Nanobody substitutions against a Pontibacter actiniarum sugar-binding protein

Target, the sugar-binding protein: MYTAPNLITIVSKENLDDYNGHPNKREIILENGLVKQKITYDDAYFWSYTDTIDYYYDAARRLQRTRQRTKHYVIERNYAFDAKGNLRSILGEKKDRYDNTVVGTTEEHFGGYDDKPNPLKGICLWQDLLYLTLSANNFTSYSYRGDKGFRDITWTLAYDENGNADFSK

Starting nanobody, numbered sequentially: EVQLVESGGGQVETGGSLRLSCQASGSISGALILAWFRQRPGKEREFVATIELLRETETYGSSVKGRFTISRDNAKSTVYLQMNSLKPEDTAVYYCYAFFPGAESWGQGTQVTVSS

A model of the two together, with the target as the first chain:
């Protein structure tokens, strides 16, 4: 792994000659301690492409927007937080990369926050799951509206004597 | 706290297949993340496969994609890892993981040994 100021490079050396078209290299570019860009290289066969995510922050250093560029699409997501630092919504728009036609939109809402720490806060190398790491507390409701249809999900949280959520009671 | 118990590990020859099971002590229908990790000899624990509830996605580590499949059966409160085309470098202790809002749980692990 090579590291320079504001750059983290993760390279898998396993299966370099025996991979199923999956990326073997990721670059994470930092600016002022925040992730600015993630680049994933797909080196399948004799062709290659990159998947790039740009991260934009507000003045309070909270994630405000991401722009993901894939081979065929540009996906923009806008993040809104409440005053307690809890994520309330993610609004997404997917466009064809070349003609800018809107091919889909998504709307996600999070609510019913408790006052307990989120165990995943600040644990962010799972970039596909970044949105679960952003809030200070734990949500109990989620709604999705978009290309995959509609989903409304709620939970009831119970806590053990150590303050951890307890799904066994 | 939800308890997770892995089973289905064992010894298998290169090119073989195994199916790991992870039995939860309670419902997994509300788990935001269900995942498998592994720890190879002398290495740190590493990501293998994930099911994410909210966006309904499956994600795989680059070394196992195309060979391993994660799945779940909510009625049986069980998570599975189907491992095909096994290689000696897949030898590891495999751990089941679940994340619910406000809580995470790890299994104790099951050994998989792939012989040449």
């Amino acid at each position: 792994m090579y590291t320079a100021p504001n750059l983290i490079t993760i390279v898998s050396k396993e299966n370099l000659d025996d991979y199923n078209g999956h990326p073997n290299k990721r670059e994470i570019i930092l600016e002022n301690g925040l992730v600015k860009q993630k680049i994933t290289y797909d080196d399948a066969y004799f062709w290659s492409y990159t998947d790039t995510i740009d991260y934009y922050y507000d003045a309070a250093r909270r994630l405000q927007r991401t722009r993901q560029r894939t081979k065929h699409y540009v996906i923009e997501r806008n993040y809104a937080f409440d005053a307690k630092g809890n994520l309330r919504s993610i609004l997404g728009e997917k466009k064809d990369r070349y003609d800018n036609t809107v091919v889909g939109t998504t709307e996600e809402h999070f609510g019913g926050y408790d006052d307990k720490p989120n165990p995943l806060k600040g644990i962010c190398l799972w970039q596909d799951l970044l949105y679960l790491t952003l809030s200070a507390n734990n949500f109990t409701s989620y709604s999705y509206r978009g290309d995959k249809g509609f989903r409304d999900i709620t939970w009831t949280l119970a806590y053990d004597e150590n303050g951890n959520a307890d799904f066994s009671k | 706290e939800v308890q997770l118990v892995e089973s289905g590990g064992g010894q298998v020859e290169t090119g073989g297949s195994l199916r790991l099971s992870c039995q939860a002590s309670g419902s997994i229908s509300g788990a935001l993340i269900l995942a498998w990790f592994r720890q190879r000899p002398g290495k740190e624990r590493e990501f293998v496969a994930t099911i994410e509830l909210l966006r309904e996605t499956e994600t795989y580590g680059s070394s196992v994609k195309g060979r391993f499949t994660i799945s779940r059966d909510n009625a049986k409160s069980t998570v599975y890892l189907q491992m095909n085309s096994l290689k000696p470098e897949d030898t590891a202790v495999y751990y089941c993981y679940a994340f619910f809002p406000g809580a995470e749980s790890w299994g104790q692990g099951t050994q998989v040994t792939v012989s040449s």

All structures and binding changes here came from computer predictions, not from measurements.

1. The interaction made by the L54F/F100M/P101Q variant was predicted to be far weaker than that of the parent, the starting nanobody. It could not be placed reliably. In the parent, L54 in CDR2 lay against target Y131, F139, Y142 and W155, while CDR3's F100 and P101 met target F167. Phenylalanine may have crowded that aromatic cluster, but no substitution was tested alone.

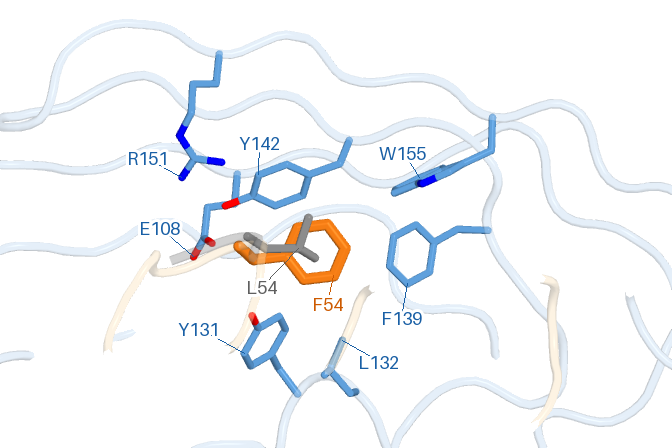
L54F overlaid on the parent's pose near target Y131, F139, Y142 and W155, with the old side chain gray, the new one orange and the target blue. Here and below, any dashes link polar atoms that lie close in one sampled model; the description keeps to bonds found in a majority of the models.

2. The L32E/L53H/Y97D variant showed much poorer predicted binding, with no dependable pose. In the parent, CDR1's L32 had contacted target L132, F139 and W155, CDR2's L53 target I153, and CDR3's Y97 target W126. Carboxylates are costly to bury against such nonpolar surfaces, a plausible cause.

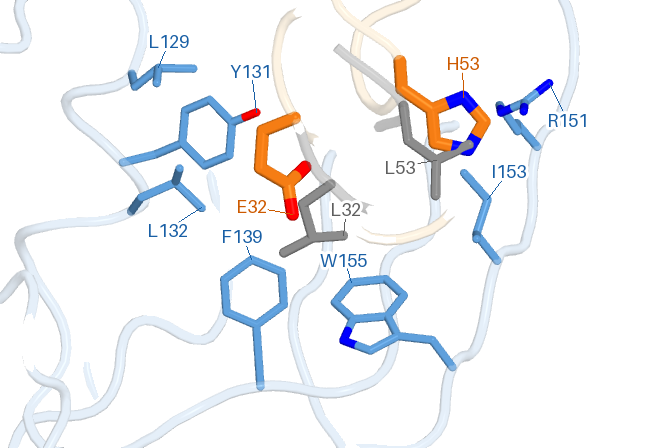
L32E and L53H near target L132, F139, I153 and W155.

3. The R55Y/F99P/P101R substitutions severely compromised predicted affinity and left the pose uncertain. Tyrosine could not reproduce the salt bridge from CDR2's R55 to target E108. In CDR3, proline removed the ring resting on target P119 and L120, and arginine put a long, charged chain where P101 had met target W155 and F167.

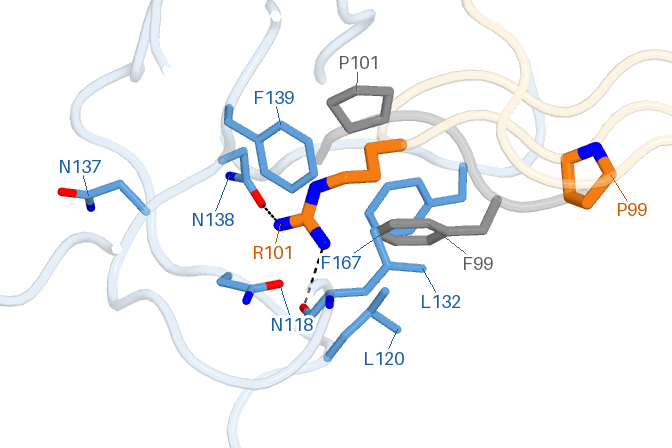
P101R and F99P near target L120, F139 and F167.

4. The E52I/F99L/P101Y variant's modelled interaction lost much of the parent's strength, and no convincing complex emerged. Isoleucine could not make the hydrogen bond from CDR2's E52 to target Y131. Position 99 also lost its aromatic ring, and tyrosine may have been too large for the space at 101.

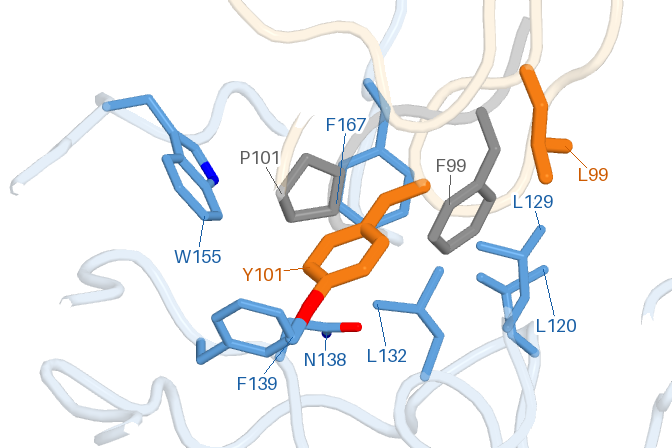
P101Y and F99L near target L120, W155 and F167.

5. The L32M/I33L/R55Y variant showed far poorer computed binding and could not be positioned with confidence. In CDR1, I33 had nestled against target W126, L129 and L132. Both CDR1 substitutions preserved hydrophobicity, so altered shape or the loss of R55's charge could have been responsible.

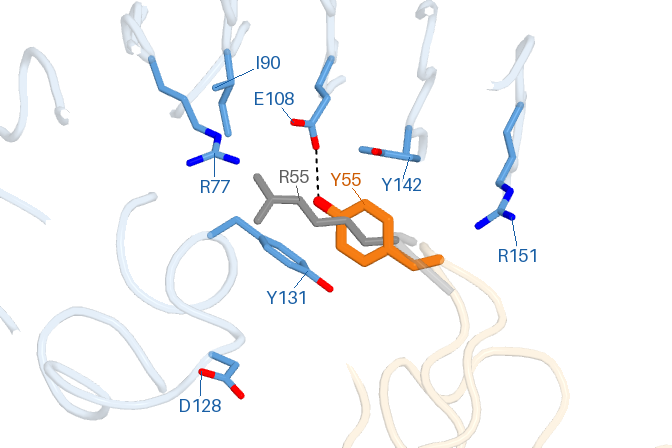
R55Y near target R77, E108 and Y131.

6. The G30L/F100Y/P101A substitutions boosted predicted affinity. In CDR1, leucine replaced G30's backbone hydrogen bond to target W155 with nonpolar contact on the same residue. Y100 stayed on target F167, while the smaller A101 kept target W155 and let go of F167. Added hydrophobic coverage may have helped, though the credit could not be divided. This variant became the parent.

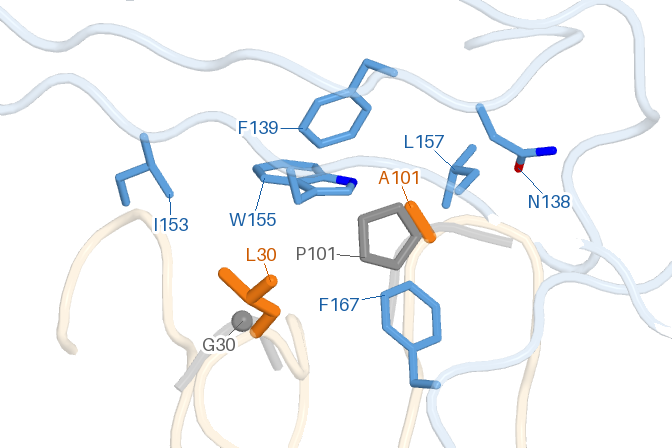
P101A and G30L near target F139, W155 and F167.

7. The interaction made by the I33Y/T59N/Y100L variant was predicted to weaken sharply, and its pose was unreliable. CDR2's T59 had only grazed target D128. Likelier causes were a bulky tyrosine where I33 had fitted against target L129 and L132, or removal of the ring facing target F167.

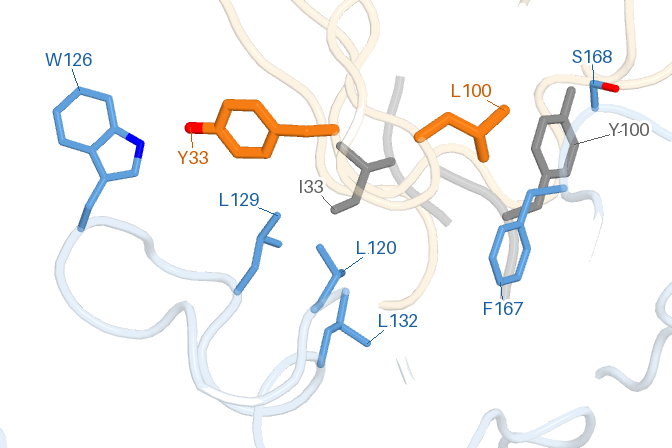
I33Y and Y100L near target L129, L132 and F167.

8. The G26W/Y100W/A101S variant showed better predicted binding. G26 in CDR1 had made no lasting contact, whereas tryptophan reached target D166, F167 and S168. W100 remained on target F167, and S101 kept target W155 while adding a hydrogen bond to the target's F139 backbone. Serine seemed to offer a useful hydroxyl with little bulk. Binder V2 left target F167, and binder E104 gained target P119. These substitutions were carried forward.

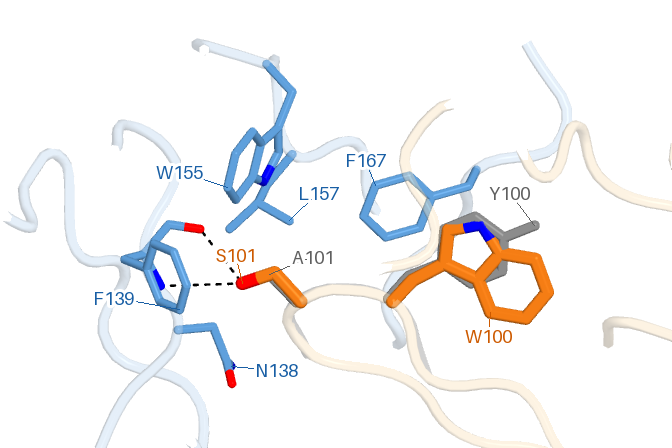
A101S and Y100W near target F139, W155 and F167.

9. The L30G/L53R/E104Q substitutions left predicted affinity about the same. G30 gave up the contact with target W155, and R53 merely brushed target R151, I153 and W155, without L53's backbone hydrogen bond to R151. In CDR3, Q104 met target P119 as glutamate had, suggesting that the charge mattered little. The parent was retained.

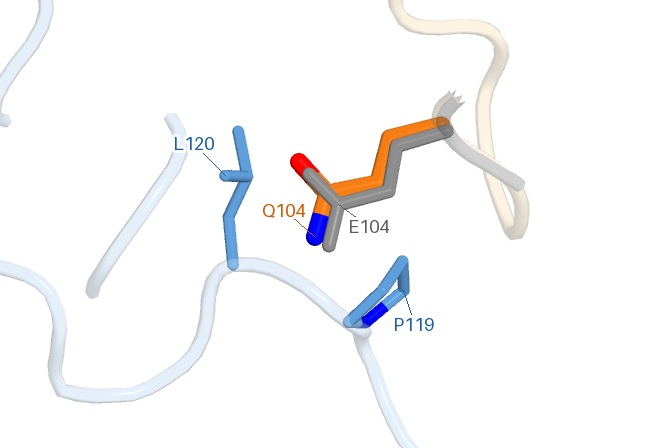
E104Q near target P119 and L120.

10. The L54I/T57K/Y97R variant's computed interaction was far weaker than the parent's. The pose shifted, although I54 still met the target's aromatic cluster and CDR2's K57 gained a salt bridge to target D128. R97 lost tyrosine's contact with target W126, binder W26 left target D166 and F167, and binder L32 left target F139. The new ion pair apparently could not make up for the disrupted packing.

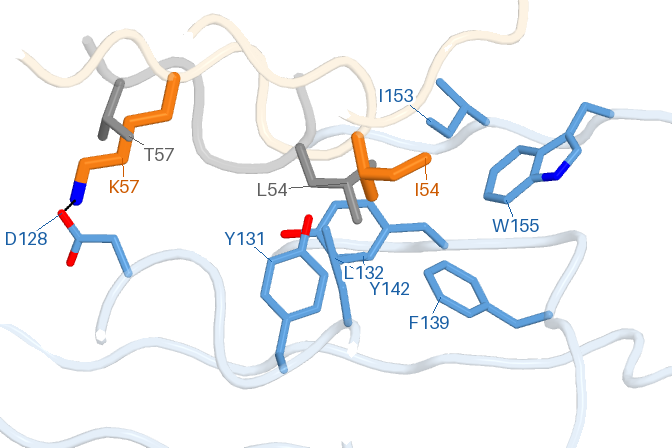
L54I and T57K near target D128, Y131, F139 and Y142.

11. The L30A/L54F/R55E variant showed much poorer modelled binding, without a trustworthy pose. Alanine shortened the side chain touching target W155, and phenylalanine again enlarged position 54. R55E put a negative charge where arginine had paired with target E108, probably turning attraction into repulsion.

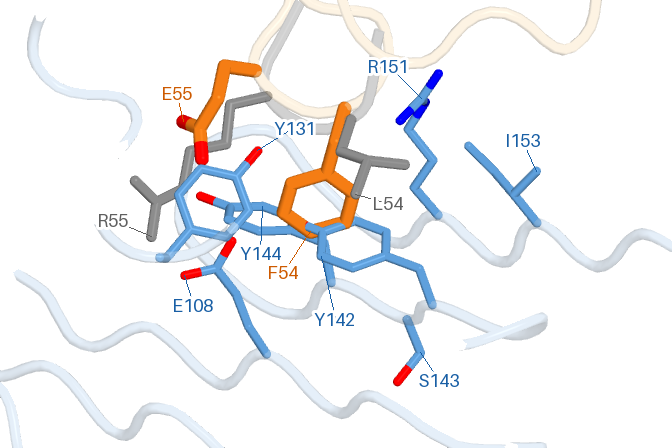
L54F and R55E overlaid on the parent's pose near target E108, Y131 and Y142.

12. The L53R/E104Q substitutions spared predicted affinity without improving it, so the parent stayed. R53 skimmed target I153 and W155, and Q104 made only light contact with target P119 and L120. This was variant 9 with L30 retained, so the similar result suggested that the leucine contributed little in this background.

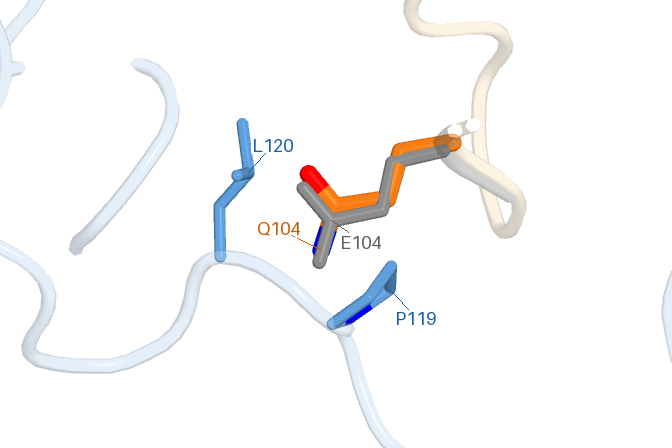
E104Q near target P119 and L120.

13. The interaction made by the L32I/G102L variant was predicted to lose a great deal of strength, and no pose was credible. L32 had lain against target F139 and W155, and CDR3's G102 had made a backbone hydrogen bond to target N138. Different branching at 32 could have spoiled the fit, or the loop may have needed glycine's small size and flexibility.

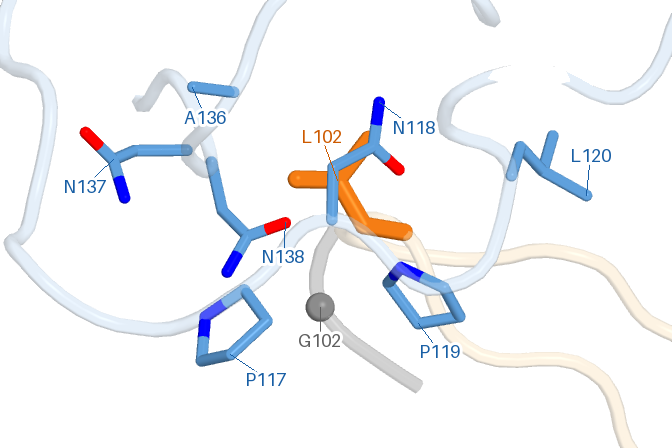
G102L overlaid on the parent's pose near target P119, L120 and N138.

14. The L53P/T59I/A103P variant showed far poorer predicted binding and an unresolved placement. L53's backbone had hydrogen-bonded to target R151, while T59 lay lightly on target Q127 and CDR3's A103 on target P119 and A165. Proline restricts the backbone and lacks an amide hydrogen, so either loop may have been distorted.

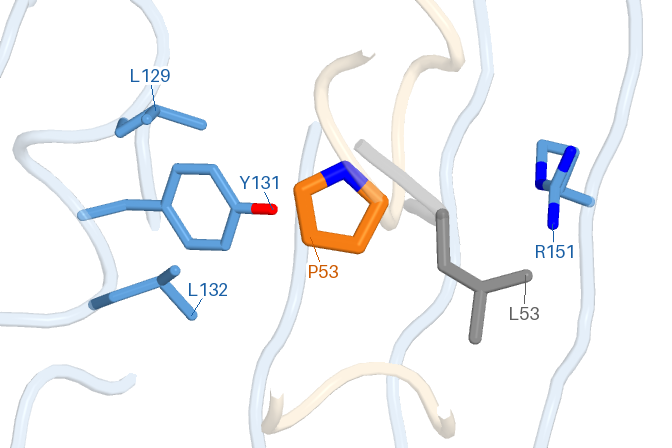
L53P near target Y131 and R151.

15. The W26G/E52D substitutions left computed affinity roughly unchanged. The shorter D52 kept the hydrogen bond to target Y131 and the contact with target L129. G26 only grazed target F167 and S168, but binder V2 gained contact with both, perhaps compensating for the missing tryptophan. Neither substitution was carried forward at this point.

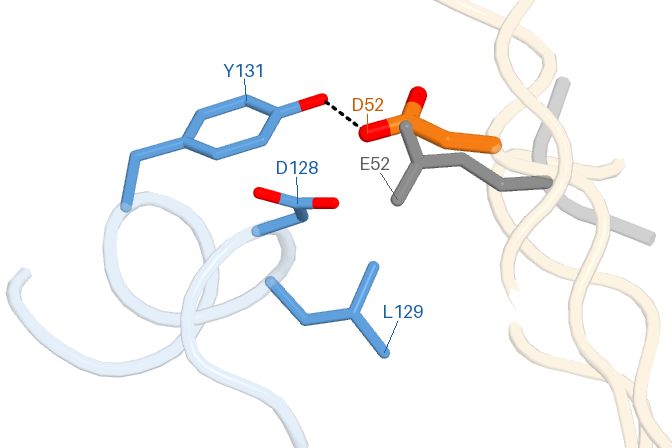
E52D near target L129 and Y131.

16. The E52D/L53R variant's predicted interaction gained strength over the parent's. D52 held its hydrogen bond to target Y131 but left L129, and R53 lay loosely near target I153 and W155. Elsewhere, binder F47 and T50 gained target W126 and binder F37 gained target L125, while binder Y97 left W126 and L30 left W155. Both substitutions had appeared in neutral variants, so the gain may have come from this repacking rather than their own contacts. This became the parent.

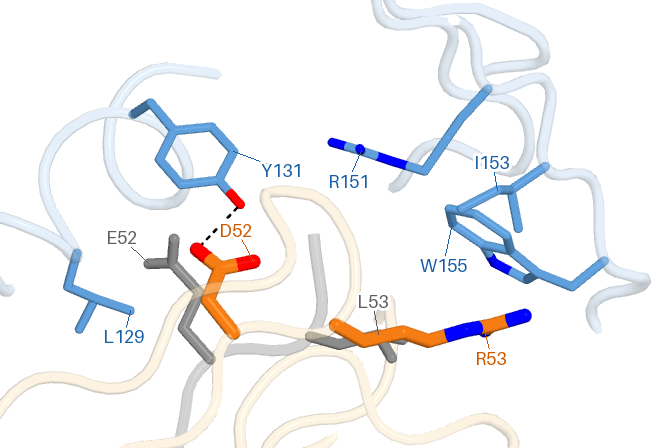
E52D and L53R near target Y131, I153 and W155.

17. The R55K/G102P variant showed poorer predicted binding. K55 preserved the salt bridge to target E108 and the contact with Y131. P102 exchanged the backbone hydrogen bond to target N138 for contacts including target P119, L157 and Y159. The pose shifted, taking binder L32 off target F139, L30 off target F167 and W26 off target D166. A stiffened CDR3 was one possible cause, though lysine was not ruled out.

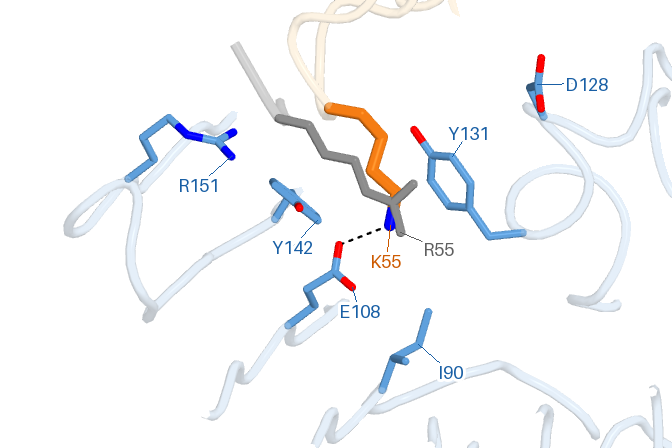
R55K near target E108, Y131 and Y142.

The best design was variant 16, which carried G26W, G30L, E52D, L53R, F100W and P101S. It was predicted to bind far better than the starting nanobody, with a confidently modelled interface.

Final sequence: EVQLVESGGGQVETGGSLRLSCQASWSISLALILAWFRQRPGKEREFVATIDRLRETETYGSSVKGRFTISRDNAKSTVYLQMNSLKPEDTAVYYCYAFWSGAESWGQGTQVTVSS

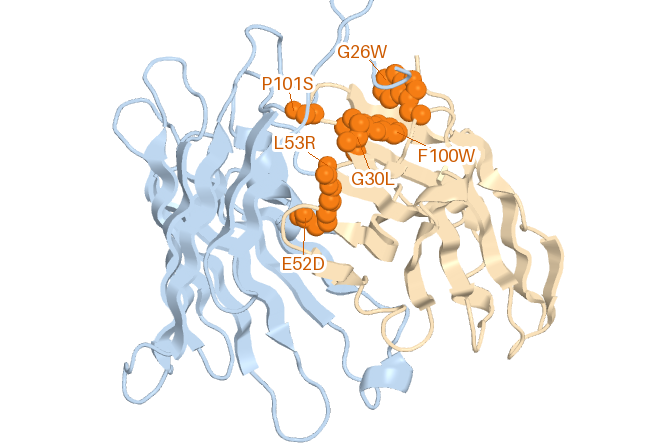
The final complex, with the target pale blue, the nanobody pale orange and the side chains that differ from the start as orange spheres.

Overall, the predictions favored well-fitted hydrophobic side chains on this target's nonpolar surface. Binder L32 and L54 covered target F139 and W155, binder I33 and F99 met target L132, and framework F37, F47 and W106, with T50 and Y97, covered target L125 and W126. Target F167 suited an aromatic residue at binder position 100, while the neighboring W26 and L30 appeared more dispensable.

The favored polar features were a carboxylate at binder position 52 for target Y131, binder R55 for target E108, and binder E56 for target R151. In CDR3, the models favored a small residue at 101, especially serine reaching the target's F139 backbone, and glycine at 102 beside target N138. Position 53 accepted arginine.

The predictions argued against charges at binder positions 32 and 97, bulky residues at 33, 54 and 101, removal of the positive charge at 55, and new prolines in CDR2 or CDR3. Because substitutions always came in groups, each of these warnings remained an inference.